The starting design is a nanobody set against a largely helical face of a tetratricopeptide repeat protein from an Armatimonadota bacterium.

Target: MGAQPAREEMDARYARGVELRINGQYDEAIQILDSILEADPGHVQARHEKALALCYSGLFDESIAEFERVREEAPDFLQARNNLGLTYAMLGMNDEAKAEFQFVLARDPNNEVALKNIVYFQ

Starting nanobody: EVQLVESGGGLVQPGGSLRLSCTASGMISDGQFMGWYRQAPGNQRELAATILGSGRKIYADSVKGRFTISRDKNTVYLQMNSLKPEDTAVYYCHLLVPIREDELLLYWGQGTQVTVSS

Predicted complex (target, then binder):
């Protein structure tokens, strides 16, 4: 009973955070996603969304730190691996970017995103 | 297919100006990032200037006040004034194109050489 209302509130916050990021309201998205992560530090999806909002804000070092935590908690979350690779590439960390795209292709050889991105790293 | 066509690089004396342009072609919505990175010999690529999906402009500290980025739909421009020898680099147009809400494809240009001769 009590757990269900709290989960519904967290799910609503998550959906709002995603909407804010998609609409380009990155600071607001990060604030609401941080409230989720304060209550549940292992909320992988919220951390992934925070990393995206940071990346789109141009805060690349902070974004990488959050994506790397997503990788630690969910190493086979291939979408997050592609996004981490893109963020490494924005900083010119080309070896790190290539390694992420190669990891994705080892798991999903037909991954369209990884196939297209890796061409820029030989 | 998305293609990036860069122009405007060249040789210039210190204190001079150059204007880079890059046009993206293909089926493009507004990109999340359109901008310019640069790579001097022996260095990693670094941000020079970019326009985010929000319209916000980001400049590297080393170019603030001297470089101005602008965008007109699928074309991004970099006006480079008061050029210094340390601005010598290959300048790469960069574009991130959304294909899903949280998936992007990265495109880089072939690069255009800017040489500031001391």
């Amino acid at each position: 009973m009590g757990a269900q209302p709290a989960r519904e509130e967290m799910d609503a916050r998550y959906a709002r955070g995603v909407e804010l990021r998609i609409n380009g309201q990155y600071d607001e998205a990060i604030q609401i996603l941080d409230s989720i992560l304060e209550a549940d530090p292992g909320h992988v999806q919220a951390r992934h969304e925070k990393a995206l909002a940071l990346c789109y804000s141009g805060l690349f070092d902070e974004s990488i730190a959050e994506f790397e935590r997503v990788r630690e908690e969910a190493p086979d979350f291939l979408q997050a691996r592609n996004n981490l690779g893109l963020t490494y590439a924005m900083l010119g960390m080309n070896d790190e970017a290539k390694a992420e795209f190669q990891f994705v292709l080892a798991r999903d050889p037909n991954n369209e995103v990884a196939l297209k991105n890796i061409v820029y790293f030989q | 297919e998305v293609q990036l066509v860069e122009s405007g690089g060249g040789l210039v004396q210190p204190g001079g100006s150059l204007r880079l342009s890059c046009t993206a072609s293909g089926m493009i919505s507004d990109g999340q990032f359109m901008g310019w990175y640069r790579q001097a010999p022996g260095n990693q690529r670094e941000l020079a200037a970019t326009i985010l999906g929000s319209g916000r402009k980001i400049y590297a500290d080393s170019v603030k006040g001297r470089f101005t980025i602008s965008r007109d739909k699928n074309t991004v421009y970099l006006q480079m004034n008061s050029l210094k020898p340390e601005d010598t680099a290959v300048y790469y147009c960069h574009l991130l194109v959304p294909i899903r809400e949280d998936e992007l494809l990265l495109y880089w240009g072939q690069g255009t050489q800017v040489t500031v001769s001391s």

Residues are numbered sequentially along each chain, not by an antibody scheme. The nanobody's CDR3 loop supplies most of the interface, reaching target Ile22, Tyr56, Gln79, Asn83, Leu86 and Val113. Its Phe33, Tyr37, His94 and Leu96 gather around target Met90, while CDR2 rests by target Ser57 and Gly58. All structures and binding effects here are computed and would need confirming by experiment. Each variant is built on, and compared with, the best design so far.

The first variant, Leu104Met, changes a CDR3 residue that touches target Tyr56. Predicted affinity rises, and the change is kept. Methionine reaches the target's Cys55, Asn83 and Leu86 as well as Tyr56, so its longer, flexible side chain probably fills this mostly nonpolar pocket more completely.

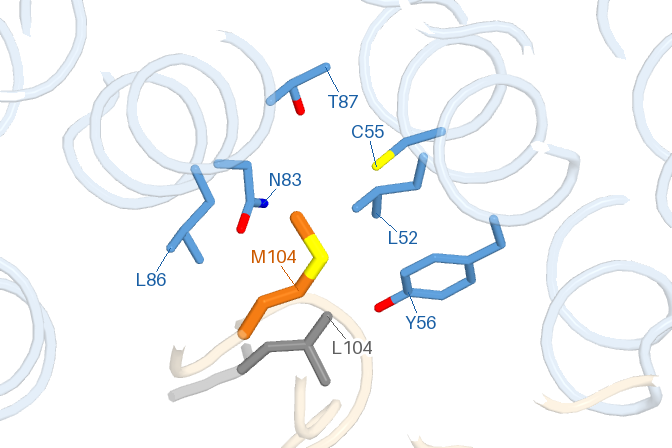
Leu104Met beside target Cys55, Tyr56, Asn83 and Leu86, with the old side chain gray, the new one orange and target residues blue. Each close-up shows one of several predicted models, with close polar atoms joined by dashes; some don't hold up in repeat predictions, and the text doesn't count them.

Pro98Asp/Asp102Ser replaces a proline lying against target Tyr56 and an aspartate that touches target His48 and hydrogen-bonds to Gln79 and Asn83. The pair is predicted to strengthen binding and is carried forward. Asp98 forms a salt bridge with target Arg21 and a hydrogen bond to Tyr56, while Ser102 bonds to the target's Arg21 and Glu49. Moving the negative charge plausibly satisfies the arginine and relieves repulsion near the glutamate, though neither change is tested alone.

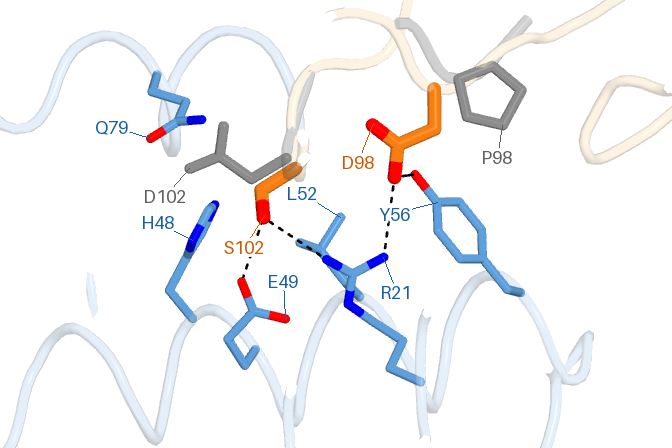
Pro98Asp and Asp102Ser with target Arg21, His48, Glu49, Tyr56 and Gln79.

In Gln32Ile/Ser102Arg, that serine goes, along with a CDR1 glutamine that bonds to target Tyr26 and touches Tyr56. Predicted binding is weaker. Arg102 pairs with target Glu49 but brings its positive charge close to Arg21, and Ile32 cannot bond to target Tyr26. Either cost could outweigh the new salt bridge.

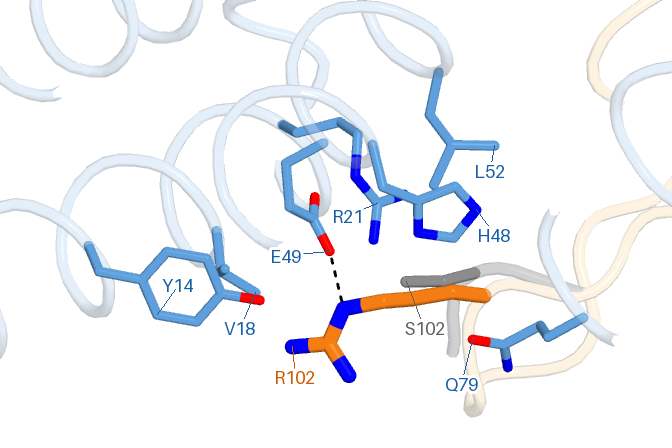
Ser102Arg near target Arg21, Glu49 and Leu52.

Ser102His alone replaces the serine that links target Arg21 and Glu49. Predicted affinity stays about level, and serine is retained. Histidine makes both hydrogen bonds too, suggesting that a larger side chain fits if it can serve both charged partners.

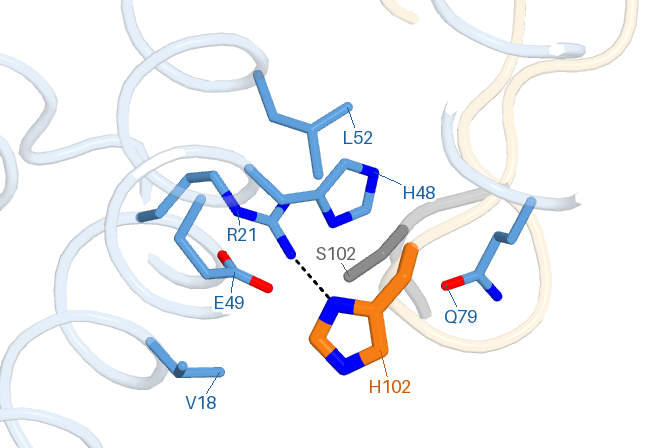
Ser102His with target Arg21, His48 and Glu49.

Gln32Arg/Phe33Ile alters the glutamine bonded to target Tyr26 and a phenylalanine that touches target Cys55, Tyr56, Phe60 and Met90. Predicted binding is essentially unchanged, so the pair is not adopted. Arg32 finds no lasting partner and Ile33 touches only target Tyr56. New contacts from the nanobody's Leu52 and Leu96 may make up the difference.

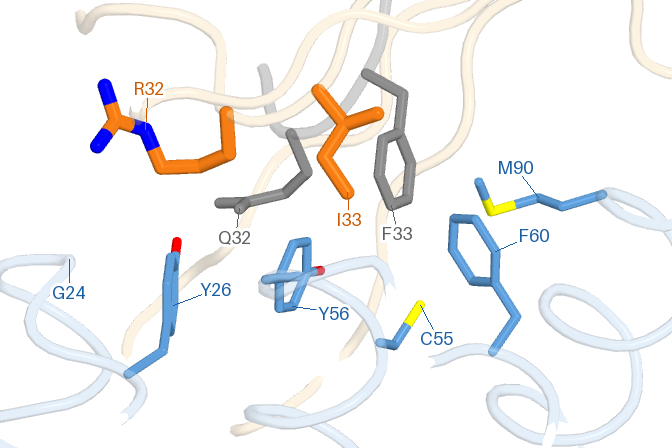
Gln32Arg and Phe33Ile near target Tyr26, Tyr56, Phe60 and Met90.

Ser102Met puts a nonpolar side chain in place of the serine bonded to target Arg21 and Glu49. Predicted affinity falls. Methionine lies against the target's His48, Glu49 and Leu52 and keeps the backbone hydrogen bonds, but loses both side-chain bonds. This site apparently values polar partners above added nonpolar surface.

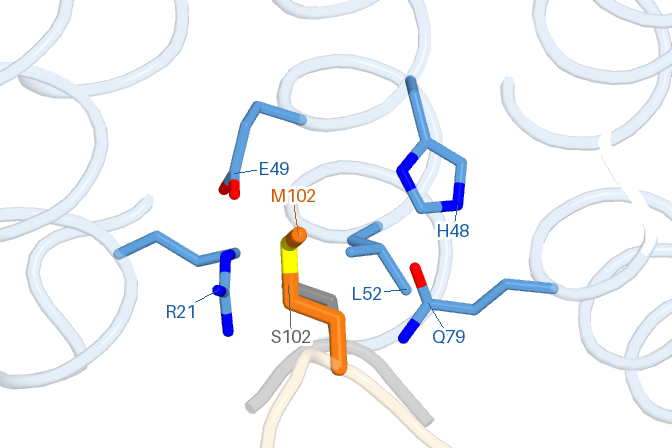
Ser102Met among target Arg21, His48, Glu49 and Leu52.

Ile99Leu/Met104Asn changes an isoleucine with no stable target contact and the methionine, now enclosed by target Leu52, Cys55, Tyr56, Phe67, Asn83 and Leu86. Predicted binding is much weaker. Asn104 hydrogen-bonds to the target's Tyr56 and Asn83 but no longer reaches Leu52, Cys55 or Phe67, while Leu99 only grazes target Val113. A short, polar residue in a greasy pocket is the likelier cause.

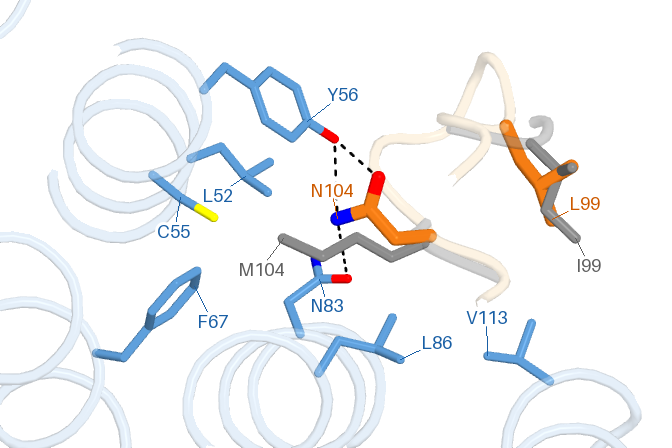
Ile99Leu and Met104Asn with target Leu52, Tyr56, Phe67, Asn83 and Val113.

Phe33Arg/Leu52Met replaces the phenylalanine beside target Phe60 and Met90, and a CDR2 leucine that skims target Tyr56, Ser57 and Gly58. This is predicted to weaken binding. Met52 settles against the target's Tyr56, Gly58 and Phe60, but Arg33 holds no contact, and the nanobody's Gln32 loses its own. A charged side chain seems poorly suited to this hydrophobic patch.

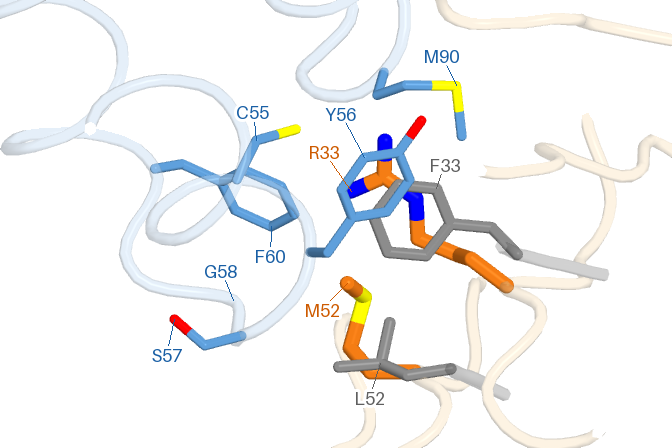
Phe33Arg and Leu52Met by target Tyr56, Gly58, Phe60 and Met90.

Glu103Leu/Met104Arg changes a glutamate resting on target Gln79 together with the pocket-filling methionine. Predicted affinity falls sharply. Arg104 bonds to the target's Asn83 and Thr87 but misses Cys55 and Phe67, and Leu103 makes only glancing contacts. Arginine has the length for the pocket, but burying its charge without an acidic partner is probably costly.

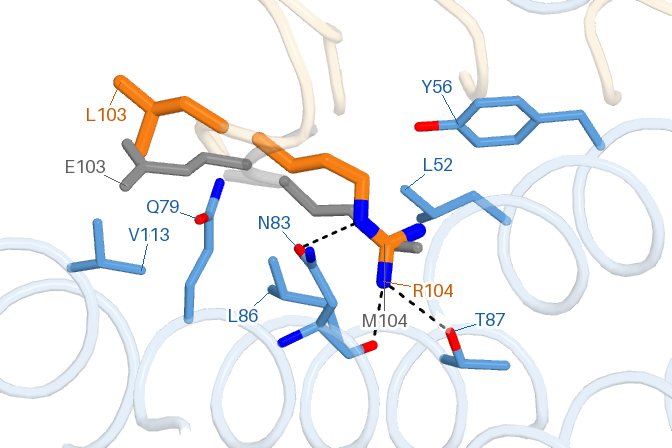
Glu103Leu and Met104Arg with target Leu52, Gln79, Asn83 and Thr87.

Met104Val/Leu105Ile exchanges the same methionine and a leucine that brushes target Leu86 and Val113 for branched nonpolar residues. The pair is predicted to weaken binding greatly. Ile105 touches target Val113, but Val104 reaches only target Leu86. Being hydrophobic appears insufficient at 104 if the side chain is too short to fill the space.

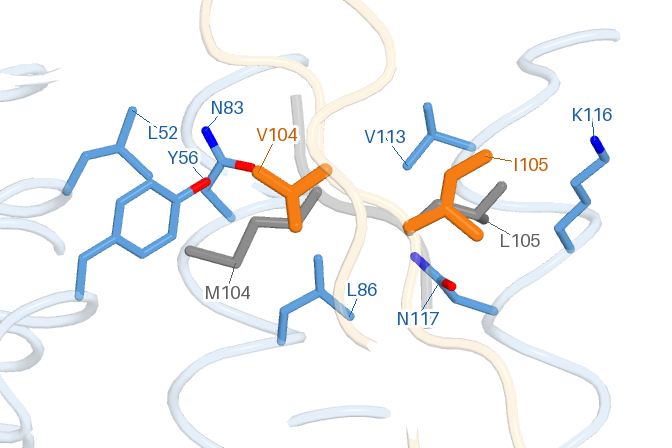
Met104Val and Leu105Ile near target Leu52, Tyr56, Leu86 and Val113.

Glu101Gly removes the side chain from a residue whose backbone bonds to target Gln79. Predicted affinity hardly moves, and glutamate stays. Glycine keeps the same bond, which needs no side chain.

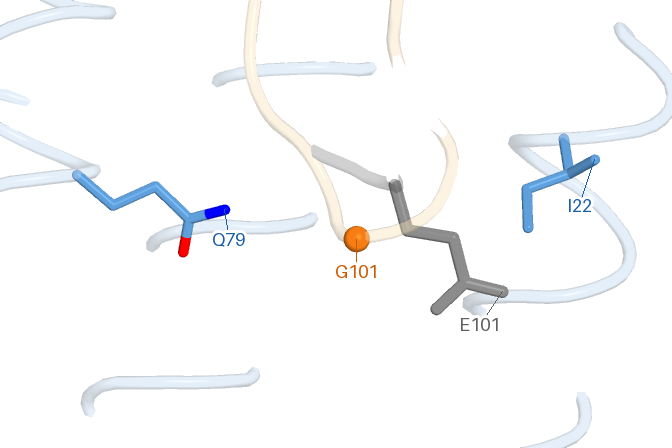
Glu101Gly near target Ile22 and Gln79.

Gly31Asn/Leu52Thr changes a CDR1 glycine with no lasting contact and the leucine that skims target Tyr56, Ser57 and Gly58. Predicted binding is stronger, and this becomes the best design so far. Asn31 hydrogen-bonds to target Tyr26 and the backbone of Ile22, while Thr52 meets target Phe60. The nanobody's Gln32 loses its contacts, but its framework gains some with target Leu91, Gly92 and Phe121. The benefit may come partly from a shift in how the whole nanobody sits.

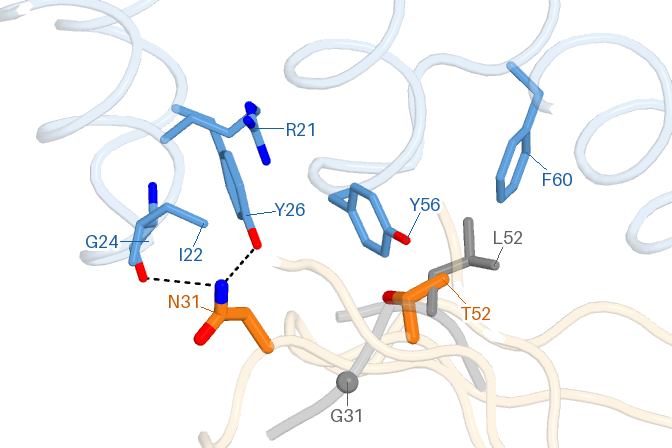
Gly31Asn and Leu52Thr, with the old binder laid onto the new pose, near target Ile22, Tyr26 and Phe60.

Ile58Glu/Leu96Pro replaces an isoleucine against target Phe60 and a leucine against target Met90. Predicted affinity drops steeply. Glu58 still touches target Phe60, now placing a charge by the ring, while Pro96 leaves target Met90 and only grazes Tyr56. Proline may also distort the base of CDR3, so either change could be responsible.

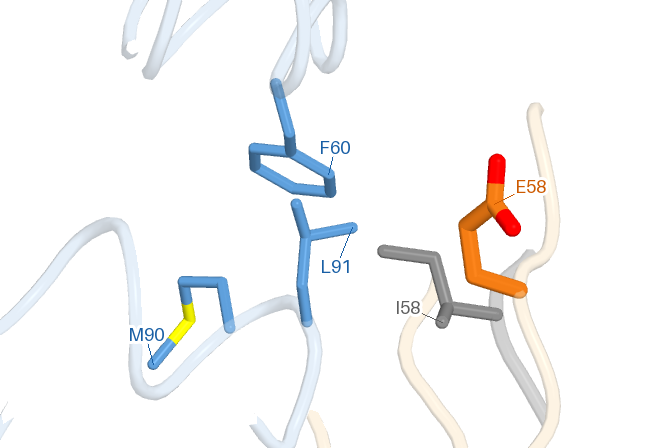
Ile58Glu beside target Phe60, Met90 and Leu91.

Arg100Gly/Glu103Gln changes an arginine that forms a salt bridge with target Glu19 and touches Ile22, plus a glutamate now only loosely near target Gln79, Asn83 and Val113. Predicted binding is weaker. Gln103 gains a hydrogen bond to target Asn83 and contact with Val113, but Gly100 loses both of the arginine's interactions. That loss, perhaps with a floppier loop, is the more plausible explanation.

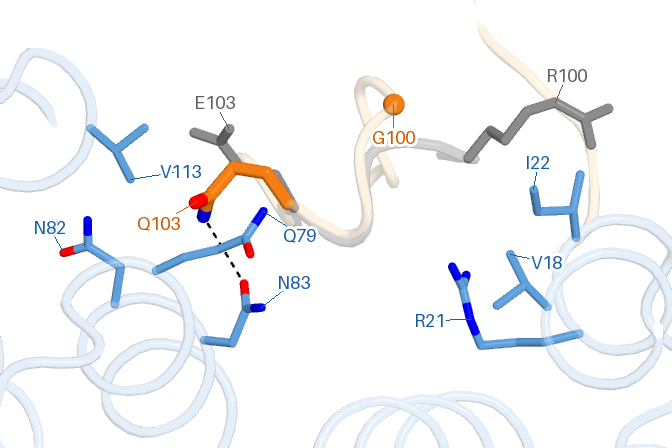
Arg100Gly and Glu103Gln with target Ile22, Gln79, Asn83 and Val113.

Glu101Gly is tried again, now alongside Asn31 and Thr52, with the glutamate's backbone still bonded to target Gln79. This time predicted affinity falls. That bond fades, as do the nanobody's links from Val97 to target Tyr56, Ile99 to target Arg21 and Arg100 to target Glu19. Glycine may loosen a loop that now has more to lose, so a change tolerated in one background need not be in another.

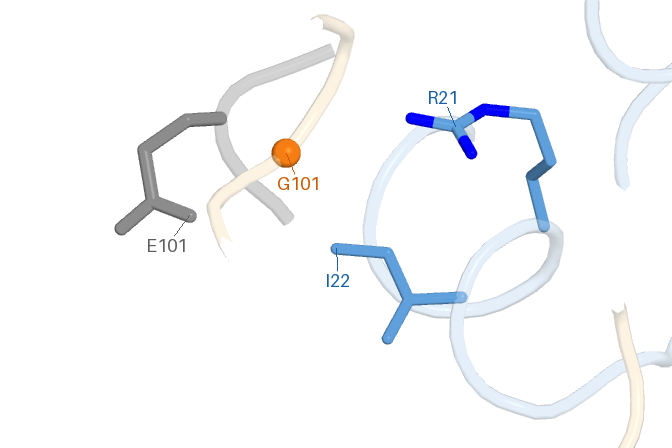
Glu101Gly beside target Arg21 and Ile22.

Asp98Tyr/Leu106Met replaces the aspartate paired with target Arg21 and a leucine that touches target Leu86 and Phe121 and bonds through its backbone to Lys116. Predicted binding is far weaker. Tyr98 hydrogen-bonds to target Arg21 but cannot form a salt bridge. Met106 keeps target Leu86 and gains Met90, losing Phe121 and the backbone bond. The missing charge pair probably matters, though the two effects cannot be separated.

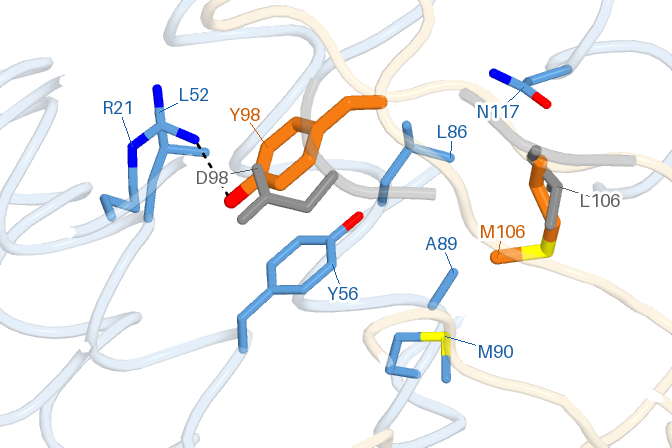
Asp98Tyr and Leu106Met with target Arg21, Tyr56, Leu86 and Met90.

Phe33Ile/Glu103Gln combines changes to the phenylalanine on target Cys55, Tyr56, Phe60 and Met90 and the glutamate loosely near target Asn83. Predicted affinity rises, and both are kept. Here Ile33 preserves all of the phenylalanine's contacts, and Gln103 again bonds to target Asn83 and touches Val113. The nanobody's Tyr37 and Thr50 also gain hydrogen bonds. Each change appeared earlier with a different partner and no gain, so neither can take sole credit.

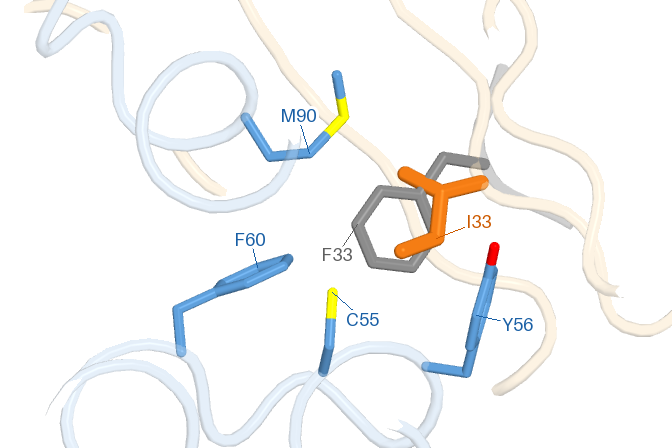
Phe33Ile against target Cys55, Tyr56, Phe60 and Met90.

Leu96Tyr/Tyr107Pro changes a leucine now touching target Tyr56, Leu86 and Met90, and a tyrosine that brushes target Lys116. The pair is predicted to weaken binding severely. Tyr96 bonds to the backbone of target Met90 but loses Tyr56, Pro107 holds no contact, and framework bonds to target Asn94 and Gln122 disappear. A bulkier ring or a proline-distorted CDR3 base could each unseat the nanobody.

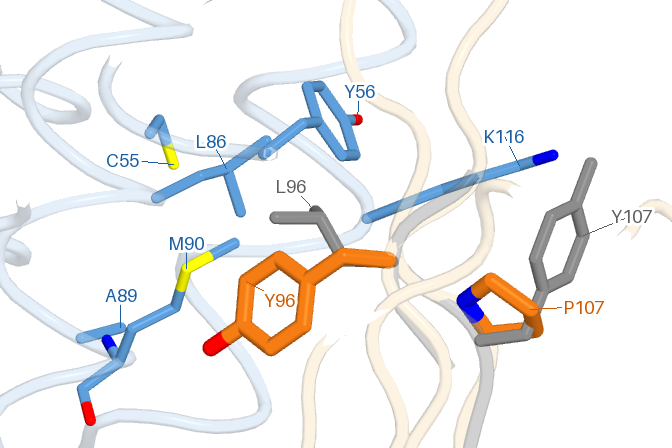
Leu96Tyr and Tyr107Pro near target Tyr56, Leu86, Met90 and Lys116.

The best design overall carries Gly31Asn/Phe33Ile/Leu52Thr/Pro98Asp/Asp102Ser/Glu103Gln/Leu104Met. Its predicted binding is far stronger than the starting design's, and its interface is modelled with confidence.

Final nanobody: EVQLVESGGGLVQPGGSLRLSCTASGMISDNQIMGWYRQAPGNQRELAATITGSGRKIYADSVKGRFTISRDKNTVYLQMNSLKPEDTAVYYCHLLVDIRESQMLLYWGQGTQVTVSS

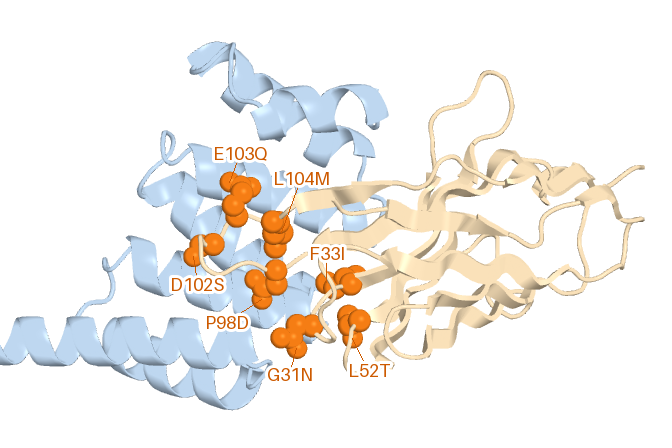
The whole final complex, with the target pale blue, the nanobody pale orange and side chains that differ from the start as orange spheres.

For this target, the predictions favor a hydrophobic core with well-matched polar edges. Nanobody position 104 wants a long, flexible, nonpolar side chain such as methionine for the pocket lined by target Leu52, Cys55, Tyr56, Phe67 and Leu86. Nonpolar residues at 33, 58, 96 and 106 cover the adjoining surface around target Phe60, Leu86 and Met90. At the edges, the favored design has aspartate at 98 for target Arg21, arginine at 100 for target Glu19, and serine at 102 to bridge target Arg21 and Glu49, a job histidine does about as well. Asn31 and Gln103 add neutral hydrogen bonds, and Thr52 sits by target Phe60.

The predictions argue against short or charged residues at 104, charge on the hydrophobic patch, arginine or methionine at 102, glycine at 100 or 101 in the settled loop, and proline at the base of CDR3. Most of these warnings come from paired changes, so they are less certain for any single position.